A binder for this site on the expansin-like EG45 domain-containing protein of Platanthera zijinensis faces a chemically mixed surface. Hydrophobic side chains from strands and helices lie among acidic residues and loop backbone, so covering the nonpolar parts risks burying polar groups that need partners. The binder here is a 121-residue nanobody. All structures and outcomes below are computed predictions, and none comes from an assay.

Target sequence: MRAASACFGFEDKGVALISLSDKLWDGGKACGSRYFLNCKRGNNDCTEHVGSTAGIVAMVVDNCGDCGGAAMLLSEEVFIGLGKLEVGTVLVSYQRSI

Starting nanobody: EVQLVESGGGLVQAGGFLRLSCELRGSSLSLATMAWFRQAPGKEREFVAGMTVSPTYAEFVKGRFTISRDNAKSTVYLQMSSLKPEDTAIYFCARSRFFTPGFSPKNAQYWGRGTQVTVSS

Predicted complex (target, then binder):
Amino acid sequence: MRAASACFGFEDKGVALISLSDKLWDGGKACGSRYFLNCKRGNNDCTEHVGSTAGIVAMVVDNCGDCGGAAMLLSEEVFIGLGKLEVGTVLVSYQRSI
Amino acid sequence: EVQLVESGGGLVQAGGFLRLSCELRGSSLSLATMAWFRQAPGKEREFVAGMTVSPTYAEFVKGRFTISRDNAKSTVYLQMSSLKPEDTAIYFCARSRFFTPGFSPKNAQYWGRGTQVTVSS
């Protein structure tokens, strides 16, 4: 039984997905927006990337409210592109794009 | 199509044990964030146990339940012991859309149909 996302209902939007906190949700206008995410040094070991545009692009599909104090939740695929899963959180810089 | 198929529920006396199984069909279990939730009549669906890499348990579990996975069989298990009448509920397997240490029903991408566990005194 498939559960709906806030932005796209039951549509499958792939594996590079994020859910935004209320601060970033913009009343739902954020749906379908892409974020460019980069790991910042902190509590997690940033995943190494090649090239000058290192980072992960992810699509907004949902809203998580307060998100447990985080700015956003990341799918596993996005998270491993930024840091180590076993740490549980990763510090990121983010830029919303179209 | 992705499906979650639970099995292993039933009627058991207090102090007993059950092993629940959840088979993930149509997708890889390898990186999946999987969780067990339960819902008793008139109550909200509540988190029981979950894992991507390491297991996490709700406080009420108190070491009585163990979550595990067998990626080769695409199956997640919930080993339940020292069962109490208050554990009576429908147990649901879920796959989360997002990696999160704080498992929530809102983050589920797929739900199983559930399996009934009834613990008699």

Numbering is sequential along each chain, rather than by an antibody scheme. In the starting model, CDR3 supplies most of the interface through R97, F98, F99, Q109 and Y110. T33 in CDR1, V53 in CDR2 and framework W111 provide the rest. Mutations are always in the nanobody, and each variant is compared with the parent sequence, meaning the best design up to that point.

The first variant combines L31P in CDR1 with T52K in CDR2, and it comes out far behind in the prediction. In the parent, L31 only grazes target E76, E77 and I80, and T52 lies at the margin of target E76 and L85. The variant has no reliable docked arrangement. Proline may distort CDR1, or lysine may be too long for its space, but the two effects cannot be separated.

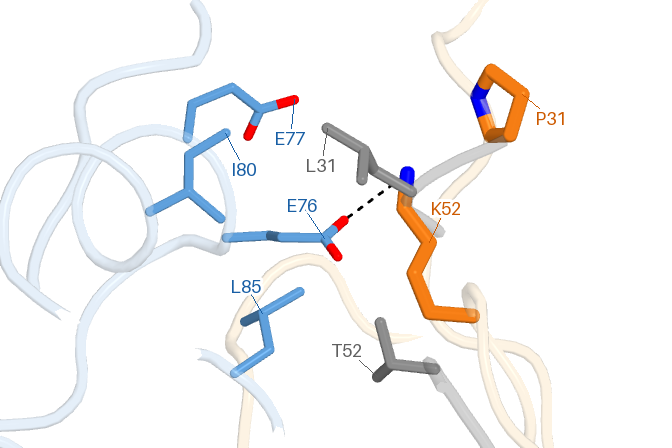
L31P and T52K near target E76, E77, I80 and L85, with old side chains in gray, new ones in orange and target residues in blue. Throughout, dashed lines are the polar contacts of just the one model drawn; the text goes by what most predictions agree on, which may be fewer bonds.

T33H is expected to hurt binding severely. T33 hydrogen-bonds to target E76 through both backbone and side chain, whereas the histidine variant cannot be placed on the target with confidence. Histidine can also donate a hydrogen bond, so its larger size and different geometry are the likelier difficulty.

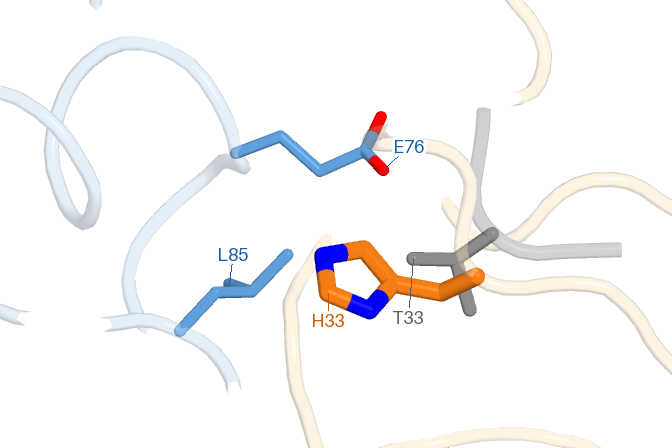
T33H with target E76 and L85.

With F98I, predicted affinity decreases sharply. The parent's F98 ring rests against target L17, I18, S19, V61, D62, L73 and L74, and no dependable binding mode emerges once it is replaced. Isoleucine is also hydrophobic, which suggests that this patch needs the breadth and flat shape of a ring.

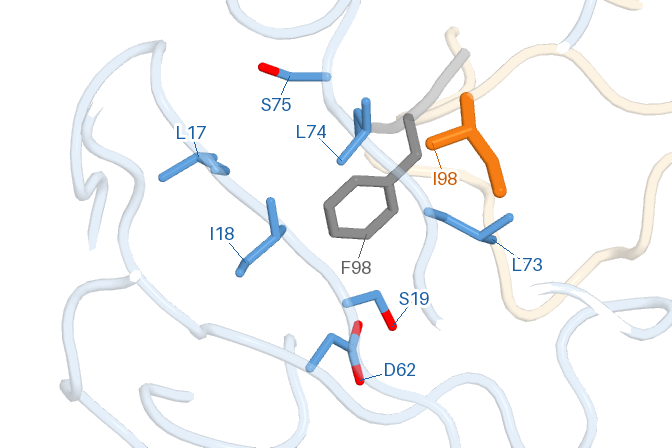
F98I, overlaid on the parent's pose, with target L17, I18, S19, D62, L73 and L74.

The next variant pairs F99W with A108L, both in CDR3, and the modelled interface deteriorates greatly. F99 shares a backbone hydrogen bond with target L74 and lays its ring against F79, L85 and G88, while A108 only brushes target A3. The variant's position on the target is uncertain. Tryptophan may be too large here, although the leucine could also be responsible.

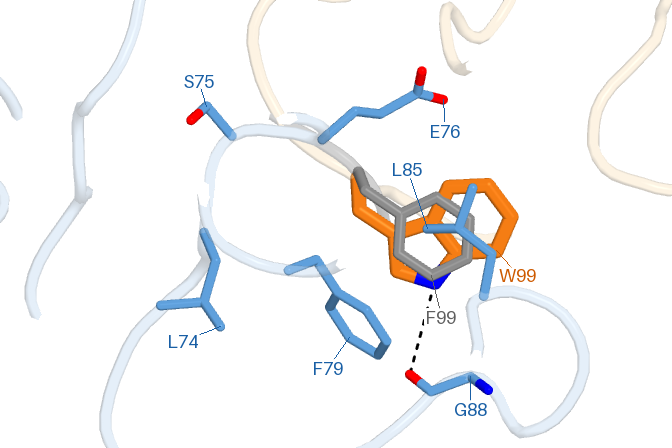
F99W with target L74, E76, F79, L85 and G88.

R97H together with F99Q falls far behind the parent in the prediction. R97 forms a salt bridge with target D62, hydrogen-bonds to the backbone of A3 and lies along S5 and L17. Histidine is shorter and mostly uncharged, and glutamine removes the ring facing target F79 and L85. Either loss could explain why no convincing complex forms in the model.

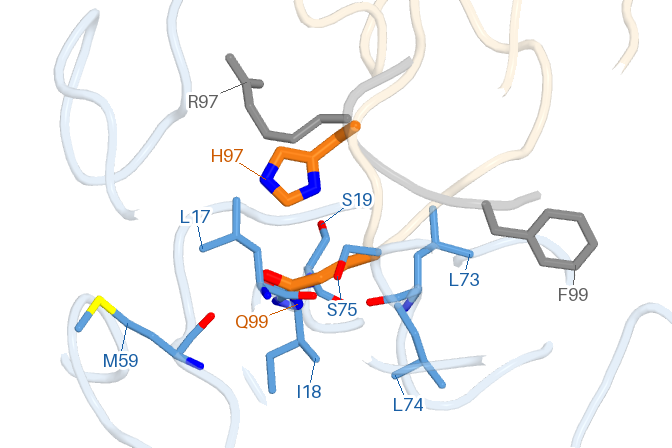
R97H and F99Q, overlaid on the parent's pose, with target L17, I18, S19, M59, L73 and L74.

F99R alone brings a large decrease in predicted affinity. The phenylalanine's contacts with target F79, L85 and G88 give way to an unresolved binding mode. Target E76 is nearby, but a positive charge is probably a poor exchange for a ring among these nonpolar neighbors.

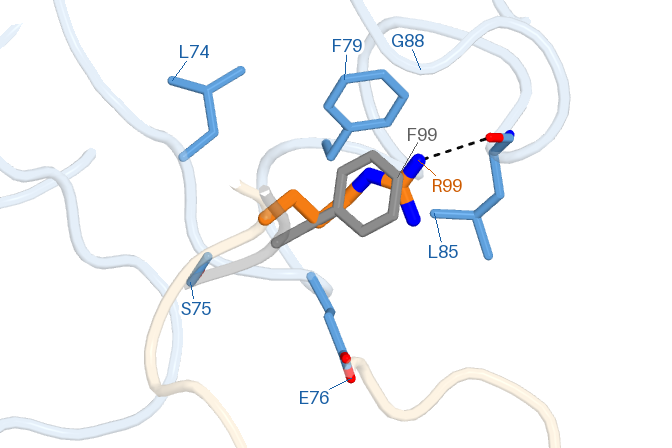
F99R with target L74, E76, F79, L85 and G88.

F98A is expected to hurt substantially. Alanine leaves only a methyl group where the ring spanned target L17, I18, L73 and L74, and the model finds no trustworthy placement. Together with the isoleucine result, this points to the ring as an anchor.

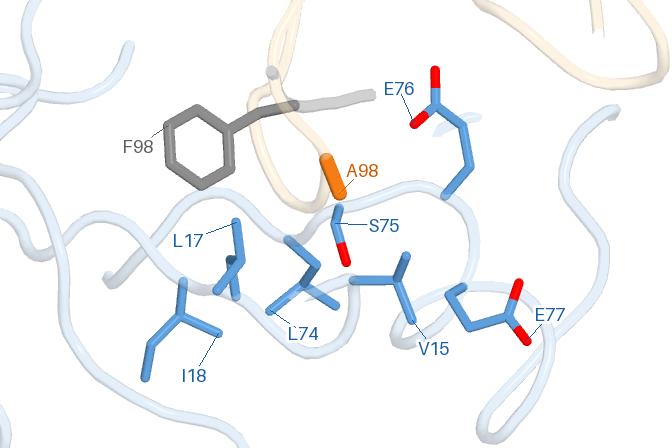
F98A, overlaid on the parent's pose, with target V15, L17, I18, L74 and S75.

With G102Y in CDR3, the modelled interface improves. G102 has no persistent contact with the target, whereas the tyrosine settles against target G68. A glycine leaves the target's backbone accessible to a flat ring, so the gain plausibly comes from added contact area, perhaps helped by a less flexible CDR3. G102Y enters the parent sequence.

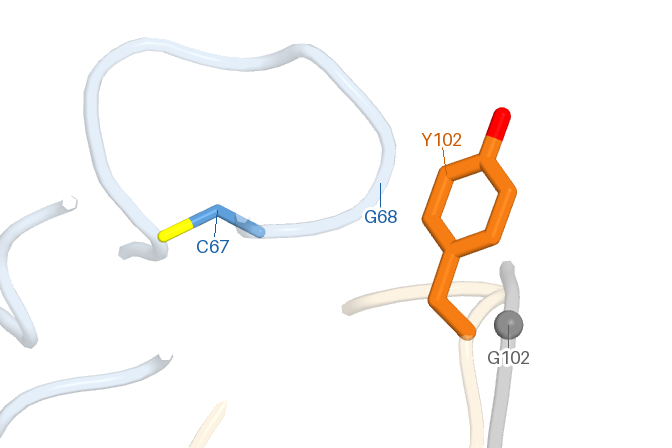
G102Y with target C67 and G68.

F99Q, now made alone in this new parent, comes out far behind in the prediction. F99 here contacts target E76 as well as F79, L85 and G88, and keeps its backbone bond to L74. With glutamine, the docking becomes unreliable. This mutation is therefore damaging without R97H, probably because a flexible amide cannot replace the ring's nonpolar face, and the effect of R97H itself remains unknown.

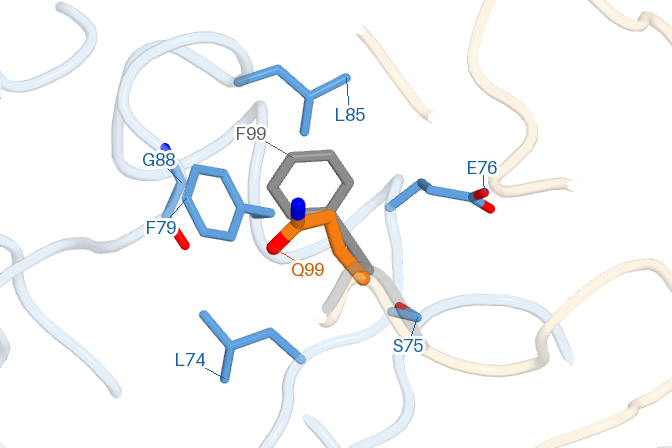
F99Q with target L74, E76, F79, L85 and G88.

F98Y increases predicted affinity. The tyrosine keeps the contacts with target L17, I18, S19, D62, L73 and L74, gives up that with V61, and adds a hydrogen bond to D62. It appears to suit a hydrophobic patch with an acidic edge, since the ring preserves the fit while the hydroxyl offers the carboxylate a partner. The mutation is carried forward.

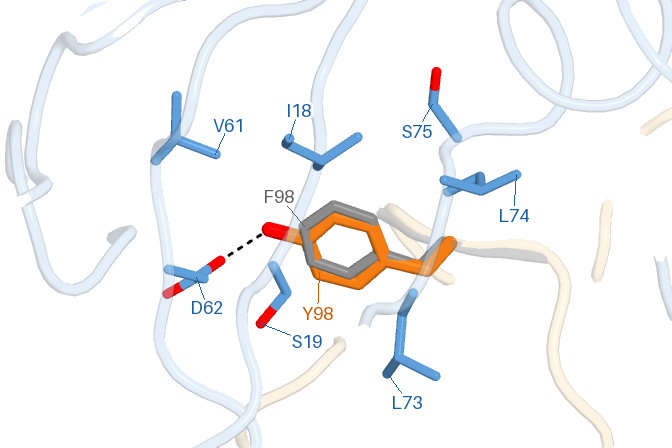
F98Y with target I18, S19, V61, D62, L73 and L74.

The combination of F99Y and P101N is expected to help. Y99 retains the backbone bond to target L74 and the contacts with E76, F79 and L85. It loses G88 but gains a hydrogen bond to the backbone of L85. Position 101 makes no lasting target contact as either proline or asparagine. The new bond is a plausible source of the gain, but removing proline may also change the loop's conformation, so neither mutation can take sole credit. Both join the parent sequence.

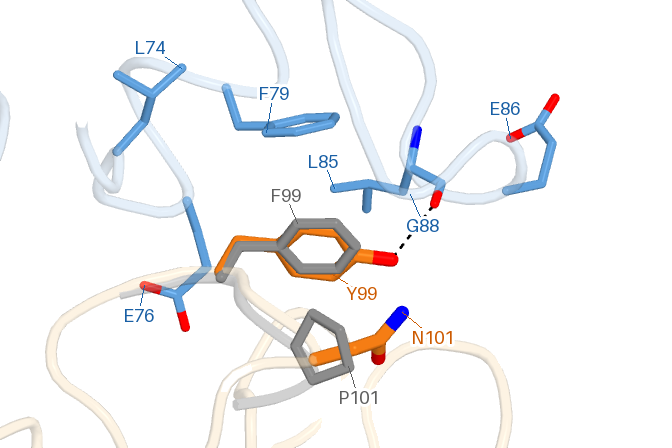
F99Y and P101N with target L74, E76, F79, L85, E86 and G88.

When Y98K is combined with A108F, the modelled interface deteriorates severely. In this parent, Y98 covers target I18, S19, L73 and L74 and hydrogen-bonds to D62, while A108 makes only glancing contact with target A3. The variant has no well-defined bound position. Lysine could in principle pair with D62, but losing the ring fits the earlier losses at position 98. The added bulk at 108 may also contribute.

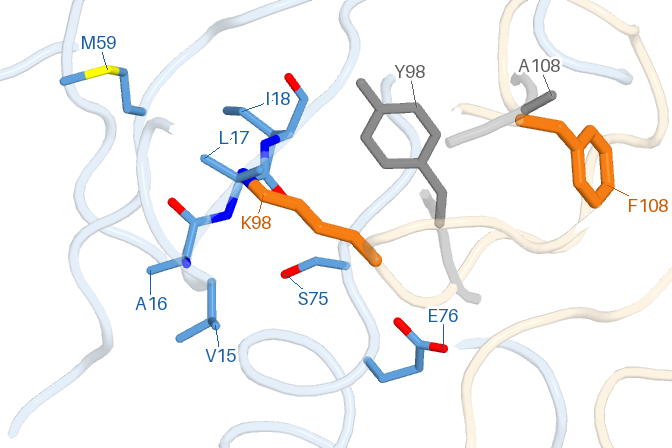
Y98K and A108F, overlaid on the parent's pose, with target V15, L17, I18, M59, S75 and E76.

T33L lowers predicted affinity. By this stage T33 has only marginal contact with target E76, as does the leucine, but the nanobody's R97 loses its contact with target S5. A larger side chain at 33 may shift the neighboring CDR3. That reading also fits the histidine result, although the contacts do not establish it.

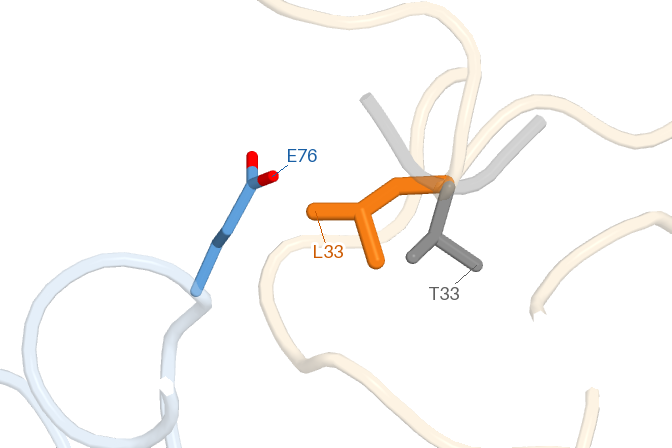
T33L with target E76.

Y99K comes out far behind in the prediction. It removes both the ring that meets target E76, F79 and L85 and the hydroxyl that can reach the L85 backbone, and no credible complex results. As with arginine, nearby acidic residues do not seem to compensate for the missing aromatic surface.

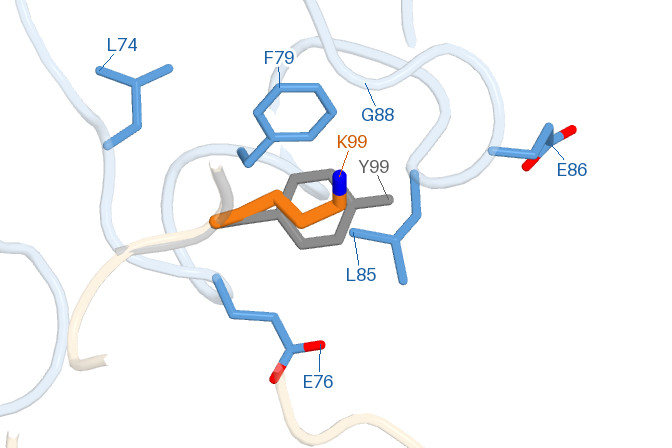
Y99K with target L74, E76, F79, L85, E86 and G88.

S96M in CDR3 is expected to hurt binding. Neither serine nor methionine holds a steady contact with the target, so the interface contacts do not explain the decrease. One possibility is that the longer side chain disturbs the loop just before R97 and Y98.

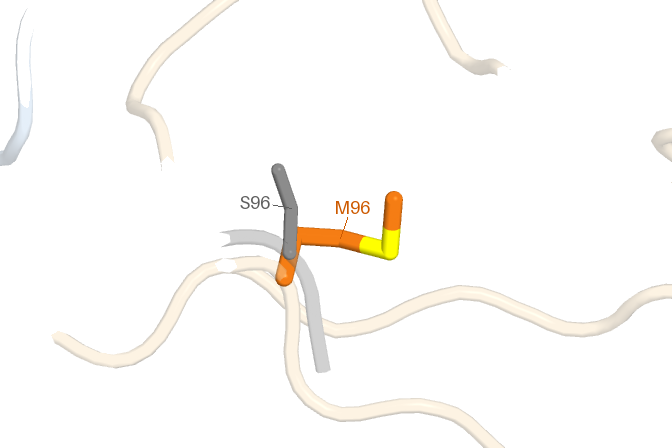
S96M, with no target residue close enough to be drawn.

Q109F leaves predicted affinity essentially unchanged. The backbone hydrogen bond to target A3 persists, and the new ring adds a contact with target R2 that brings no evident benefit. This position seems to act mainly through its backbone, and the parent sequence keeps Q109.

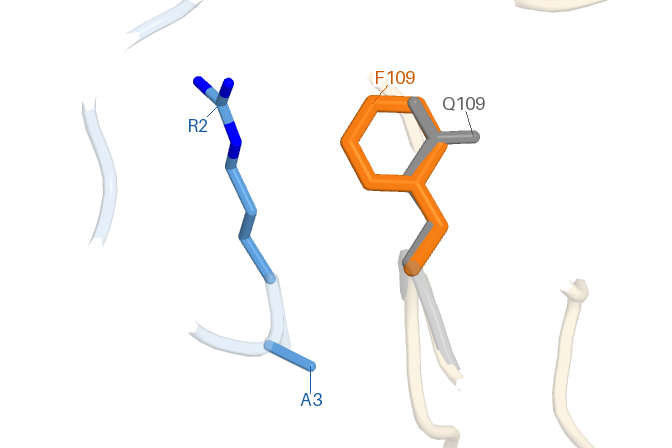
Q109F with target R2 and A3.

The best design overall carries F98Y, F99Y, P101N and G102Y, all in CDR3. It comes out far ahead of the starting nanobody in the prediction, and its interface is modelled with confidence.

Final nanobody: EVQLVESGGGLVQAGGFLRLSCELRGSSLSLATMAWFRQAPGKEREFVAGMTVSPTYAEFVKGRFTISRDNAKSTVYLQMSSLKPEDTAIYFCARSRYYTNYFSPKNAQYWGRGTQVTVSS

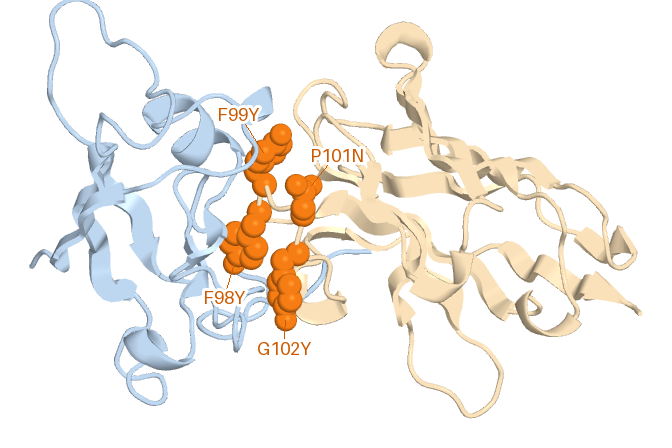
The final complex, with the target in pale blue, the nanobody in pale orange and side chains that differ from the start as orange spheres.

The predictions favor a binder centered on adjacent aromatic residues at 98 and 99, each with a hydroxyl that finds a partner. Y98 covers target I18, S19, L73 and L74 and hydrogen-bonds to D62. Y99 lies against target E76, F79 and L85 and bonds to the backbones of L74 and L85, although its advantage over phenylalanine is seen only alongside P101N. A further tyrosine at 102 extends the interface onto target C67 and G68.

Around this core, the final model pairs the nanobody's R95 with target E76 and R97 with target D62, which suggests that positive charge belongs at these flanking positions. Q109 and W111 hold the target's N-terminus through backbone bonds to A3 and M1, and Y110 rests on target R2. V53 contacts target L85 and E86, and T100 meets target L73.

The predictions disfavor replacing the ring at 98 with a small or branched aliphatic side chain, or the ring at 99 with a flexible polar or positively charged one. They also favor keeping the small threonine at 33 and serine at 96. L31P, T52K, R97H, Y98K, F99W and larger residues at 108 appear only in paired mutations that fare poorly, so they warrant caution, but their individual effects are unresolved.